The chemical problem at this site was how to cover a proline and neighboring tyrosine rings while accommodating the glutamates, lysines and exposed backbone around them. The target was a SAM domain-containing protein from Pleosporales, and the binder was a nanobody. All structures and effects described here came from computation, with nothing measured at the bench.

Target sequence: MSFRALPQSADRKTLFAKLGLNDQVHRLMLEEAARSRDRLSIDPQNLTPHAKSNARVAQPYKWDQLSEMAKYSAQKDLAKYASEYTKPYYEQGWWTNGDNEENWVARWYLWHSFRYRDNRDNRGQVCE

Starting nanobody: EVQLVESGGGLVQAGGSLRLSCVASGIIIAGVLMAWYRQPPGNERDWVATIKGGRTRYADSVKGRFTVSRDNAKNTLYLQMNSLEPEDTATYYCWDPPNMIWGQGTLVTVSS

Predicted starting complex, target first:
């Protein structure tokens, strides 16, 4: 069985089994991704053209309002500047999609960081 | 008790080669994510290489010169270092990320 990228929607159990994670490293990776999310969410240059033209779009920006180029760049930076404790796990995430190298581990953590923030912000409603 | 013990460091002239070993006890490293790091004098620890299963990754500064491998029968991780340069001078550490365990390190000094 050769290497396969997990989709960003893969559950935690599947992620842990694939990467050999423990809870401590997972928490560190979530913290790193949250900081990346916060930086990504405040720069209007990261918006899609559609979102840029919409006066109702406000910070912090949502995942679906951000361009794939901005998300791709943030994923690469997250893996490149990972701490010594998390770096080997991000390094498992590199894969080639056509002519492009992508990092599915970084994408998983970044996307889930947005979901965590957005669910927390809606805590007054039942969310799962 | 879980331990990682590095060896094979020493003084070598630029252009030379060394092979570092990391013997693991108390855990089985076959198939497990393992890594090599190095800490140059007065600097922070830098990632060098990663191995999991048959897949290896290398820092750009060592690509083509360093090779990570393991011998499952001896429960030992290796780092083959060729074409050594003075900037490779560092203490080299074996790291077992899943168990959060470092070795004690082995010093490599590359003289010009």

Numbering runs sequentially along each chain, not by an antibody scheme. Each round was compared with the reference, meaning the best design up to that point.

Round 1 tried W95V in CDR3, where the tryptophan had rested against the target's Tyr85. The change was predicted to stabilize the complex and became the reference. Val95 made no lasting contact, but the binder's framework Trp102 now packed against Tyr85 and hydrogen-bonded to it. Removing one bulky ring probably let the other reach the tyrosine, outweighing losses such as the hold of binder Pro97 on target Tyr89.

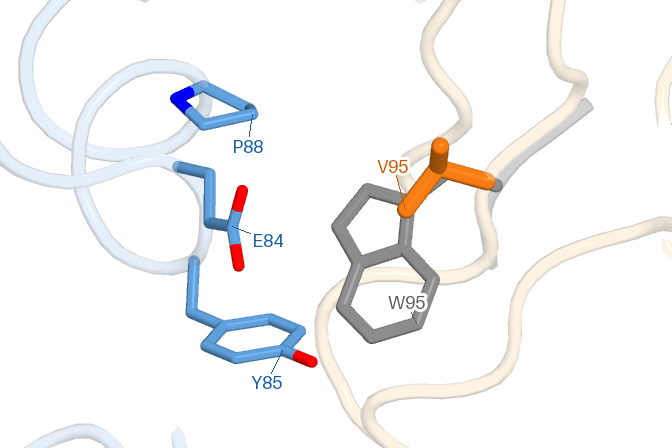
W95V is shown near target Glu84, Tyr85 and Pro88, with the old side chain gray, the new one orange and target residues blue. Dashes in these pictures mark polar contacts in a single prediction; the discussion ignores those that don't recur across predictions.

In round 2, L33V shortened a CDR1 leucine that touched target Pro88, Tyr89 and Gln92. The prediction was a less stable complex, so leucine stayed. Valine reached only Tyr89, which suggests that in this setting the longer side chain was useful for spanning the patch.

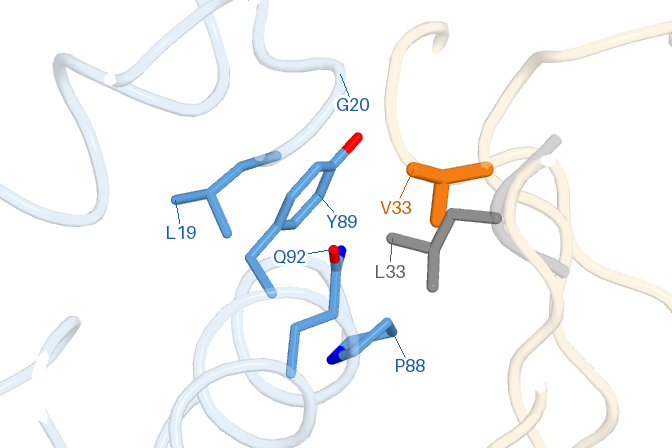
L33V is shown with target Pro88, Tyr89 and Gln92.

Round 3 made P97L in CDR3, replacing a proline that sat against target Pro88. This was predicted to destabilize the complex severely. Leucine kept that contact, and its backbone hydrogen-bonded to target Tyr89. However, target Glu84 lost its salt bridge to binder Arg45 and ended up near the like-charged binder Asp46. Proline's rigidity may have helped set how the whole nanobody sat.

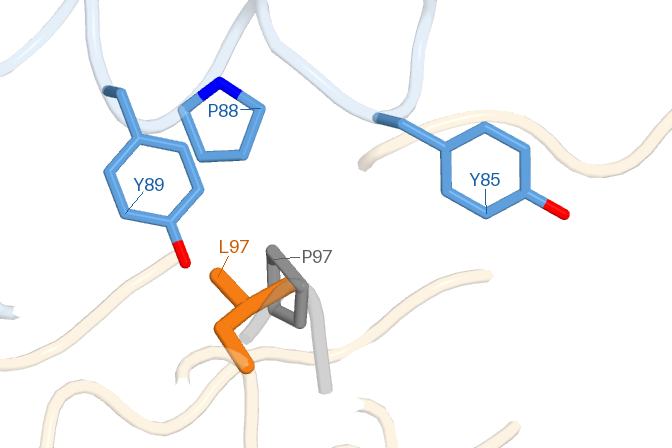
P97L appears beside target Tyr85, Pro88 and Tyr89.

The CDR3 methionine changed in round 4, M100R, had lain across target Gln24, Val25 and Tyr85. Predicted stability fell sharply. Arginine still touched Gln24 and Tyr85 but not Val25, and binder Trp102 came away from Tyr85. A charged tip was probably a poor substitute for a flexible, nonpolar one on this partly hydrophobic surface.

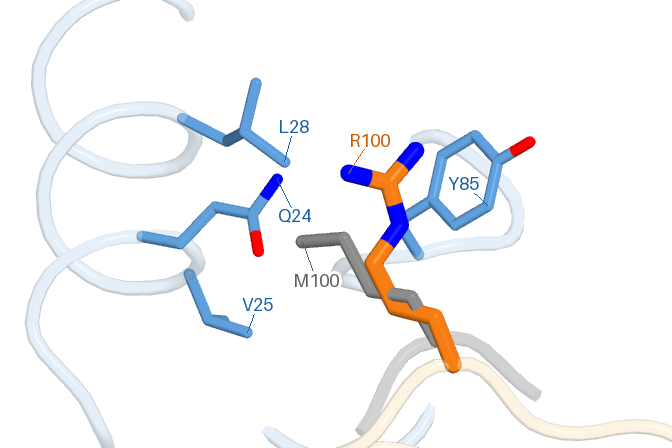
M100R is drawn with target Gln24, Val25, Leu28 and Tyr85.

Round 5 tested A35Y, at a CDR1 alanine in contact with target Pro88. A large destabilization was predicted, and the nanobody could not be placed reliably on the target. With no contacts to inspect, the simplest inference is that a phenol ring did not fit where a methyl group had.

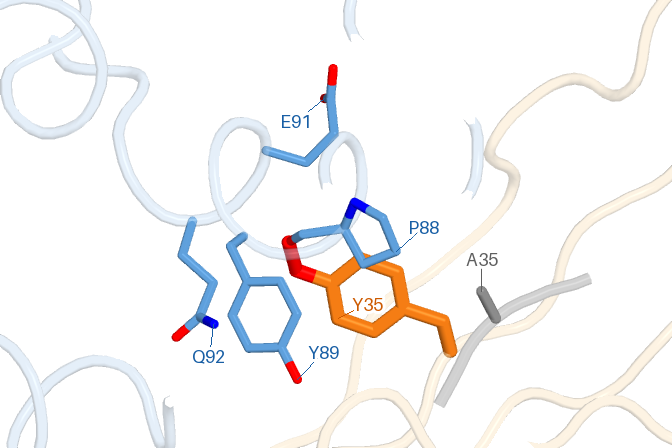
A35Y is shown near target Pro88, Tyr89, Glu91 and Gln92.

Round 6 combined T50L, R55S and R57P in CDR2. Thr50 had touched target Pro88, while Arg55 had contacted target Phe3 and hydrogen-bonded to the backbone of Gln92 and Trp94. Arg57 had lain against target Trp94 and formed a salt bridge with Glu91. Predicted stability was essentially unchanged, and the reference stood. Leu50 reached Pro88 and Gln92, Ser55 lost touch with the target, and Pro57 only grazed Glu91. Elsewhere, the binder's Tyr37 and Pro97 gained packing while its Trp102 left target Tyr85, so gains and losses may have cancelled.

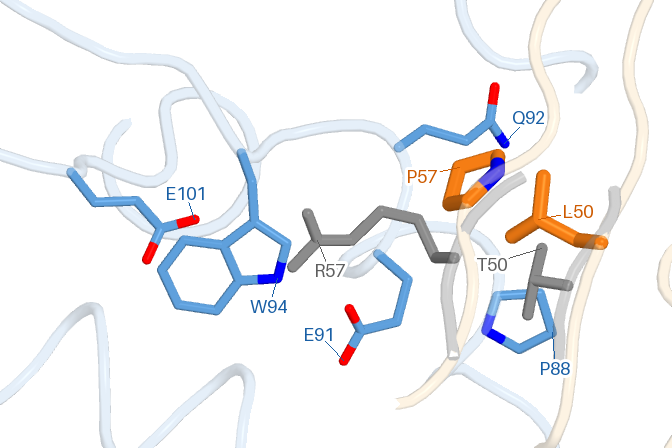
T50L and R57P appear with target Pro88, Glu91, Gln92 and Trp94.

Round 7 returned to the leucine over target Pro88, Tyr89 and Gln92 with L33Y. The change was predicted to destabilize the complex greatly. Tyrosine kept those contacts and even hydrogen-bonded to the backbone of target Leu19, but binder Lys52 lost its packing against Leu19 and Gln92, and binder Arg55 lost its bond to Gln92. The larger ring seemed to gain its contacts at the expense of CDR2.

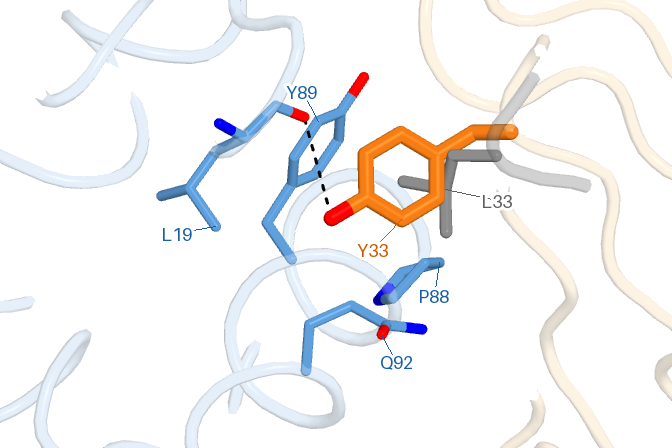
L33Y is drawn among target Leu19, Pro88, Tyr89 and Gln92.

L33E, A35L and R57L came together in round 8. Leu33 and Ala35 had shared target Pro88, and Arg57 had engaged target Glu91 and Trp94. The complex was predicted to be far less stable, and no dependable arrangement emerged. Charge or extra bulk beside Pro88 could have been responsible, although no single change can be blamed.

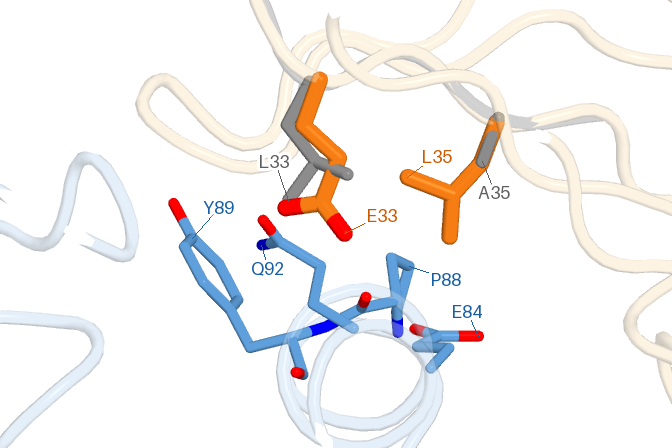
L33E and A35L are overlaid on the reference pose near target Glu84, Pro88, Tyr89 and Gln92.

Round 9 brought L33F, K52R and R55S. In CDR2, Lys52 had hydrogen-bonded to the backbone of target Lys18 and touched Leu19 and Gln92. Leu33 had covered target Pro88, Tyr89 and Gln92, and Arg55 had reached target Phe3, Gln92 and Trp94. Together the changes were predicted to be strongly destabilizing. Phe33 kept the leucine's partners and Arg52 added a bond to the backbone of target Ala17, but Ser55 held nothing. The salt bridge to target Glu91 and the hydrogen bond to target Tyr85 also disappeared, perhaps because the larger residues disturbed the fit.

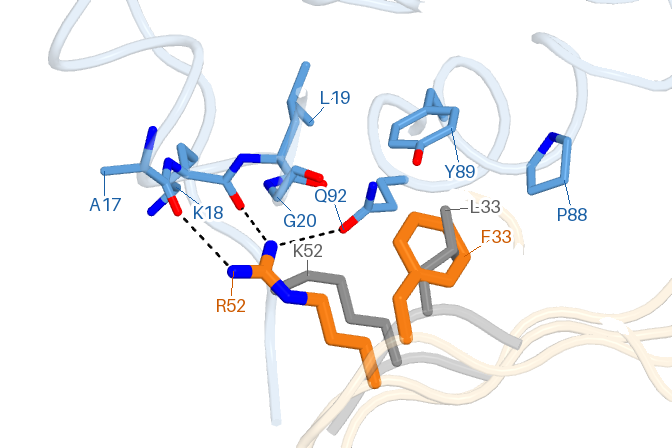
K52R and L33F are shown with target Ala17, Lys18, Leu19, Pro88 and Tyr89.

In round 10, T50P replaced the CDR2 threonine next to target Pro88. The calculation predicted a major loss of stability and gave no trustworthy binding geometry. Proline lacks a backbone NH and restricts the chain, so it may have distorted the strand supporting this face.

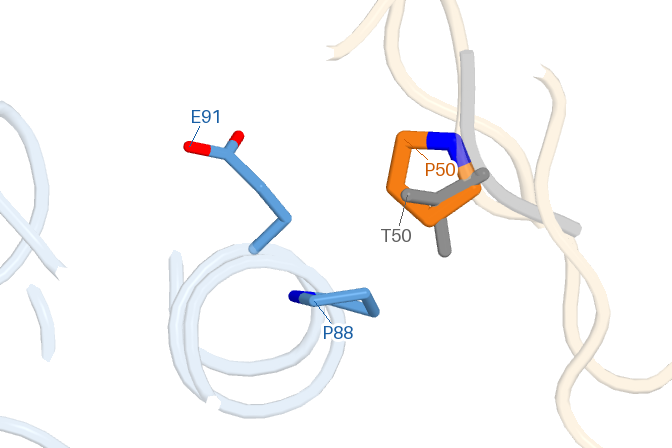
T50P appears next to target Pro88 and Glu91.

Round 11 made K52N, at the lysine that contacted target Lys18, Leu19 and Gln92. This was predicted to stabilize the complex, and it was carried forward. Asn52 hydrogen-bonded to the backbone of Leu19. A short, neutral amide plausibly suited that backbone better than a long cation near Lys18. The contacts explain the gain only partly, since binder Arg57 also lost its salt bridge to target Glu91.

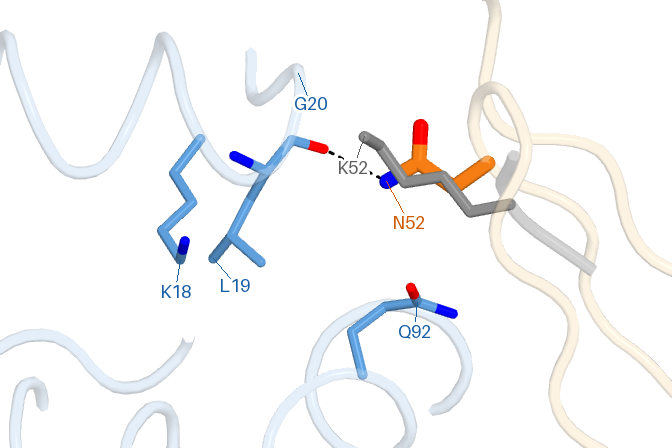
K52N is drawn with target Lys18, Leu19, Gly20 and Gln92.

Round 12 combined L33V, R57F and P98S. By then Leu33 touched target Pro88 and Tyr89, Arg57 met target Trp94 and the Glu91 backbone, and the backbone of CDR3 Pro98 hydrogen-bonded to target Asn22. A more stable complex was predicted, and all three changes entered the reference. Val33 lay against target Gly20 and Tyr89, Phe57 met target Gln92, and Ser98 made backbone hydrogen bonds to Asn22 and Tyr89. The binder's Asn52 and Arg55 also gained bonds to the backbone of target Lys18. Because L33V alone had been unfavorable, either its new surroundings suited it or the other changes covered its cost.

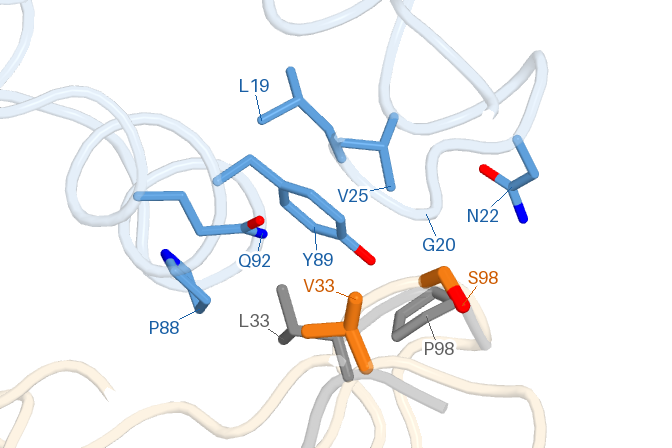
P98S and L33V are shown near target Gly20, Asn22, Pro88 and Tyr89.

Round 13 tried N99Q, lengthening a CDR3 asparagine that only brushed target Asn22. It was predicted neither to stabilize nor to destabilize the complex, and was not kept. Glutamine found no consistent partner, as might be expected at the edge of an interface.

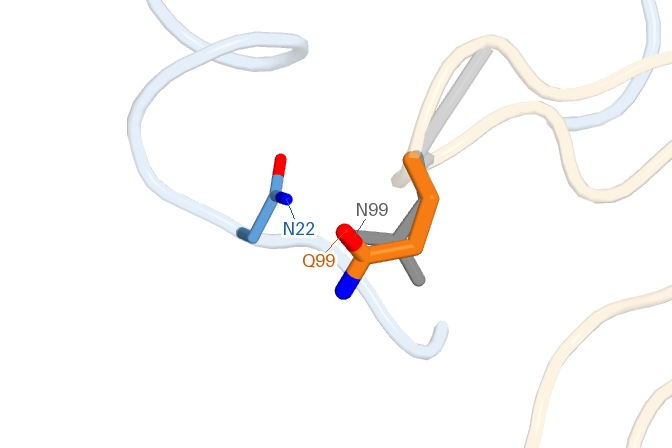
N99Q appears beside target Asn22.

In round 14, M100N replaced the methionine lying along target Gln24 and Tyr85. The change was predicted to destabilize the complex. Asparagine retained only Tyr85, and binder Trp102 lost its hydrogen bond to that tyrosine and its contact with target Glu84. As with arginine, a polar replacement seemed less able to support the packing around Tyr85.

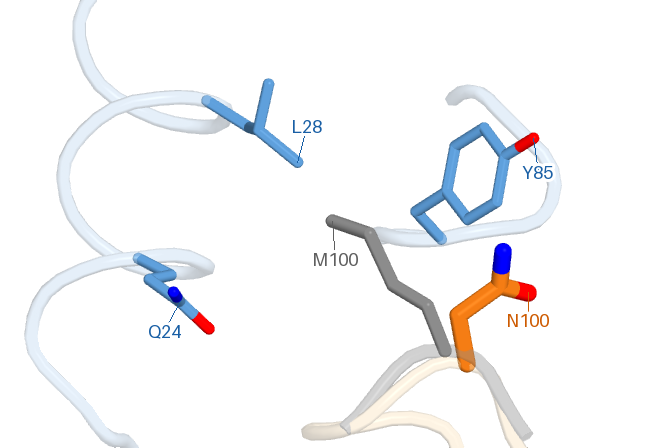
M100N is drawn with target Gln24, Leu28 and Tyr85.

Round 15 changed CDR2 with T50D, R55T and F57I, at residues that had contacted the target's Pro88, Lys18 backbone and Gln92, respectively. Predicted stability dropped steeply, and the binding mode was too uncertain to interpret. Burying a carboxylate against Pro88 is a plausible cause, but T50D was not tested alone.

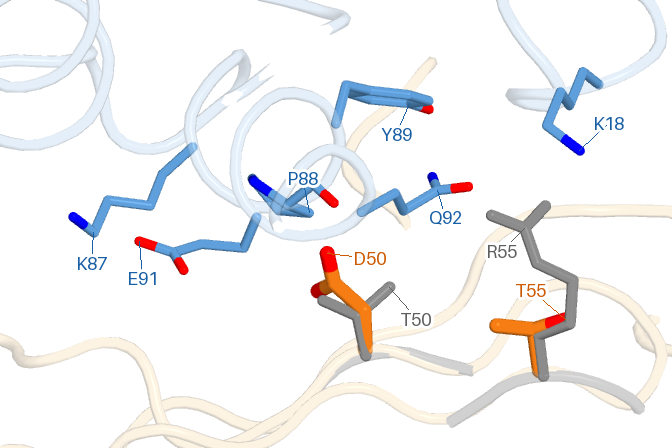
R55T and T50D are overlaid on the reference pose near target Lys18, Pro88 and Gln92.

Round 16 introduced V33Y, T50S and M100T. Val33 had touched target Gly20 and Tyr89, Thr50 target Pro88, and Met100 target Gln24 and Tyr85. The set was predicted to destabilize the complex heavily. Tyr33 kept the valine's partners, but Ser50 and Thr100 hardly reached the target. The nanobody shifted, and its Tyr37 packing and Arg45 salt bridge with target Glu84 were lost. Adding bulk in one place while removing it in others may have tilted the binding face.

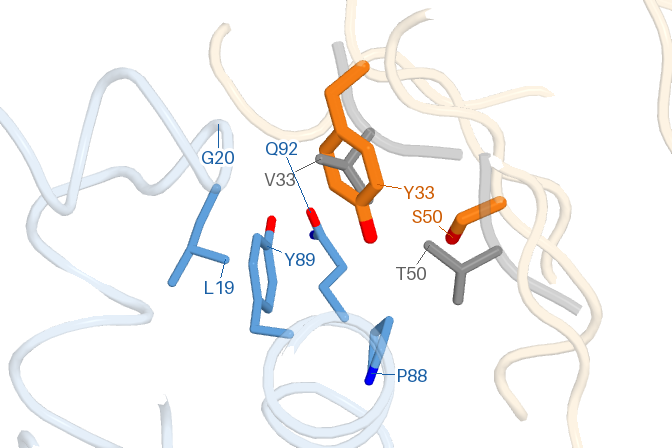
V33Y and T50S are shown with target Gly20, Pro88, Tyr89 and Gln92.

The best design overall was the round 12 reference, carrying L33V, K52N, R57F, W95V and P98S. It was predicted to form a far more stable complex than the starting nanobody, with a confidently modelled interface.

Final sequence: EVQLVESGGGLVQAGGSLRLSCVASGIIIAGVVMAWYRQPPGNERDWVATINGGRTFYADSVKGRFTVSRDNAKNTLYLQMNSLEPEDTATYYCVDPSNMIWGQGTLVTVSS

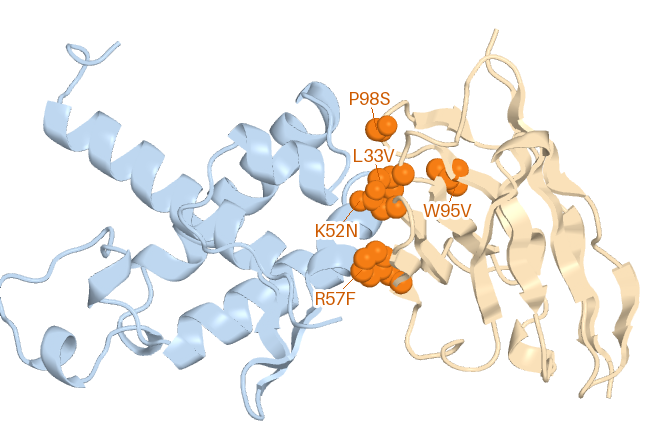
The whole final complex is shown with the target pale blue, the binder pale orange and side chains that differ from the start as orange spheres.

For this target, the predictions favored a compact surface over Pro88 and Tyr89, built from the binder's Ala35, Thr50, Pro97 and an aliphatic residue at 33. Around target Tyr85 they favored the long, nonpolar Met100 and a small residue at 95 that left room for Trp102, while framework Tyr37 and Arg45 held target Glu84. A short amide at binder position 52 suited the backbone of target Lys18 and Leu19. Phe57 and Ser98 were supported only as a set with Val33.

The predictions argued against aromatic bulk at binder positions 33 and 35, proline at 50, leucine at 97, and polar or charged residues at 100. A new hydrogen bond was no guarantee of a predicted gain when neighboring contacts were lost along the way.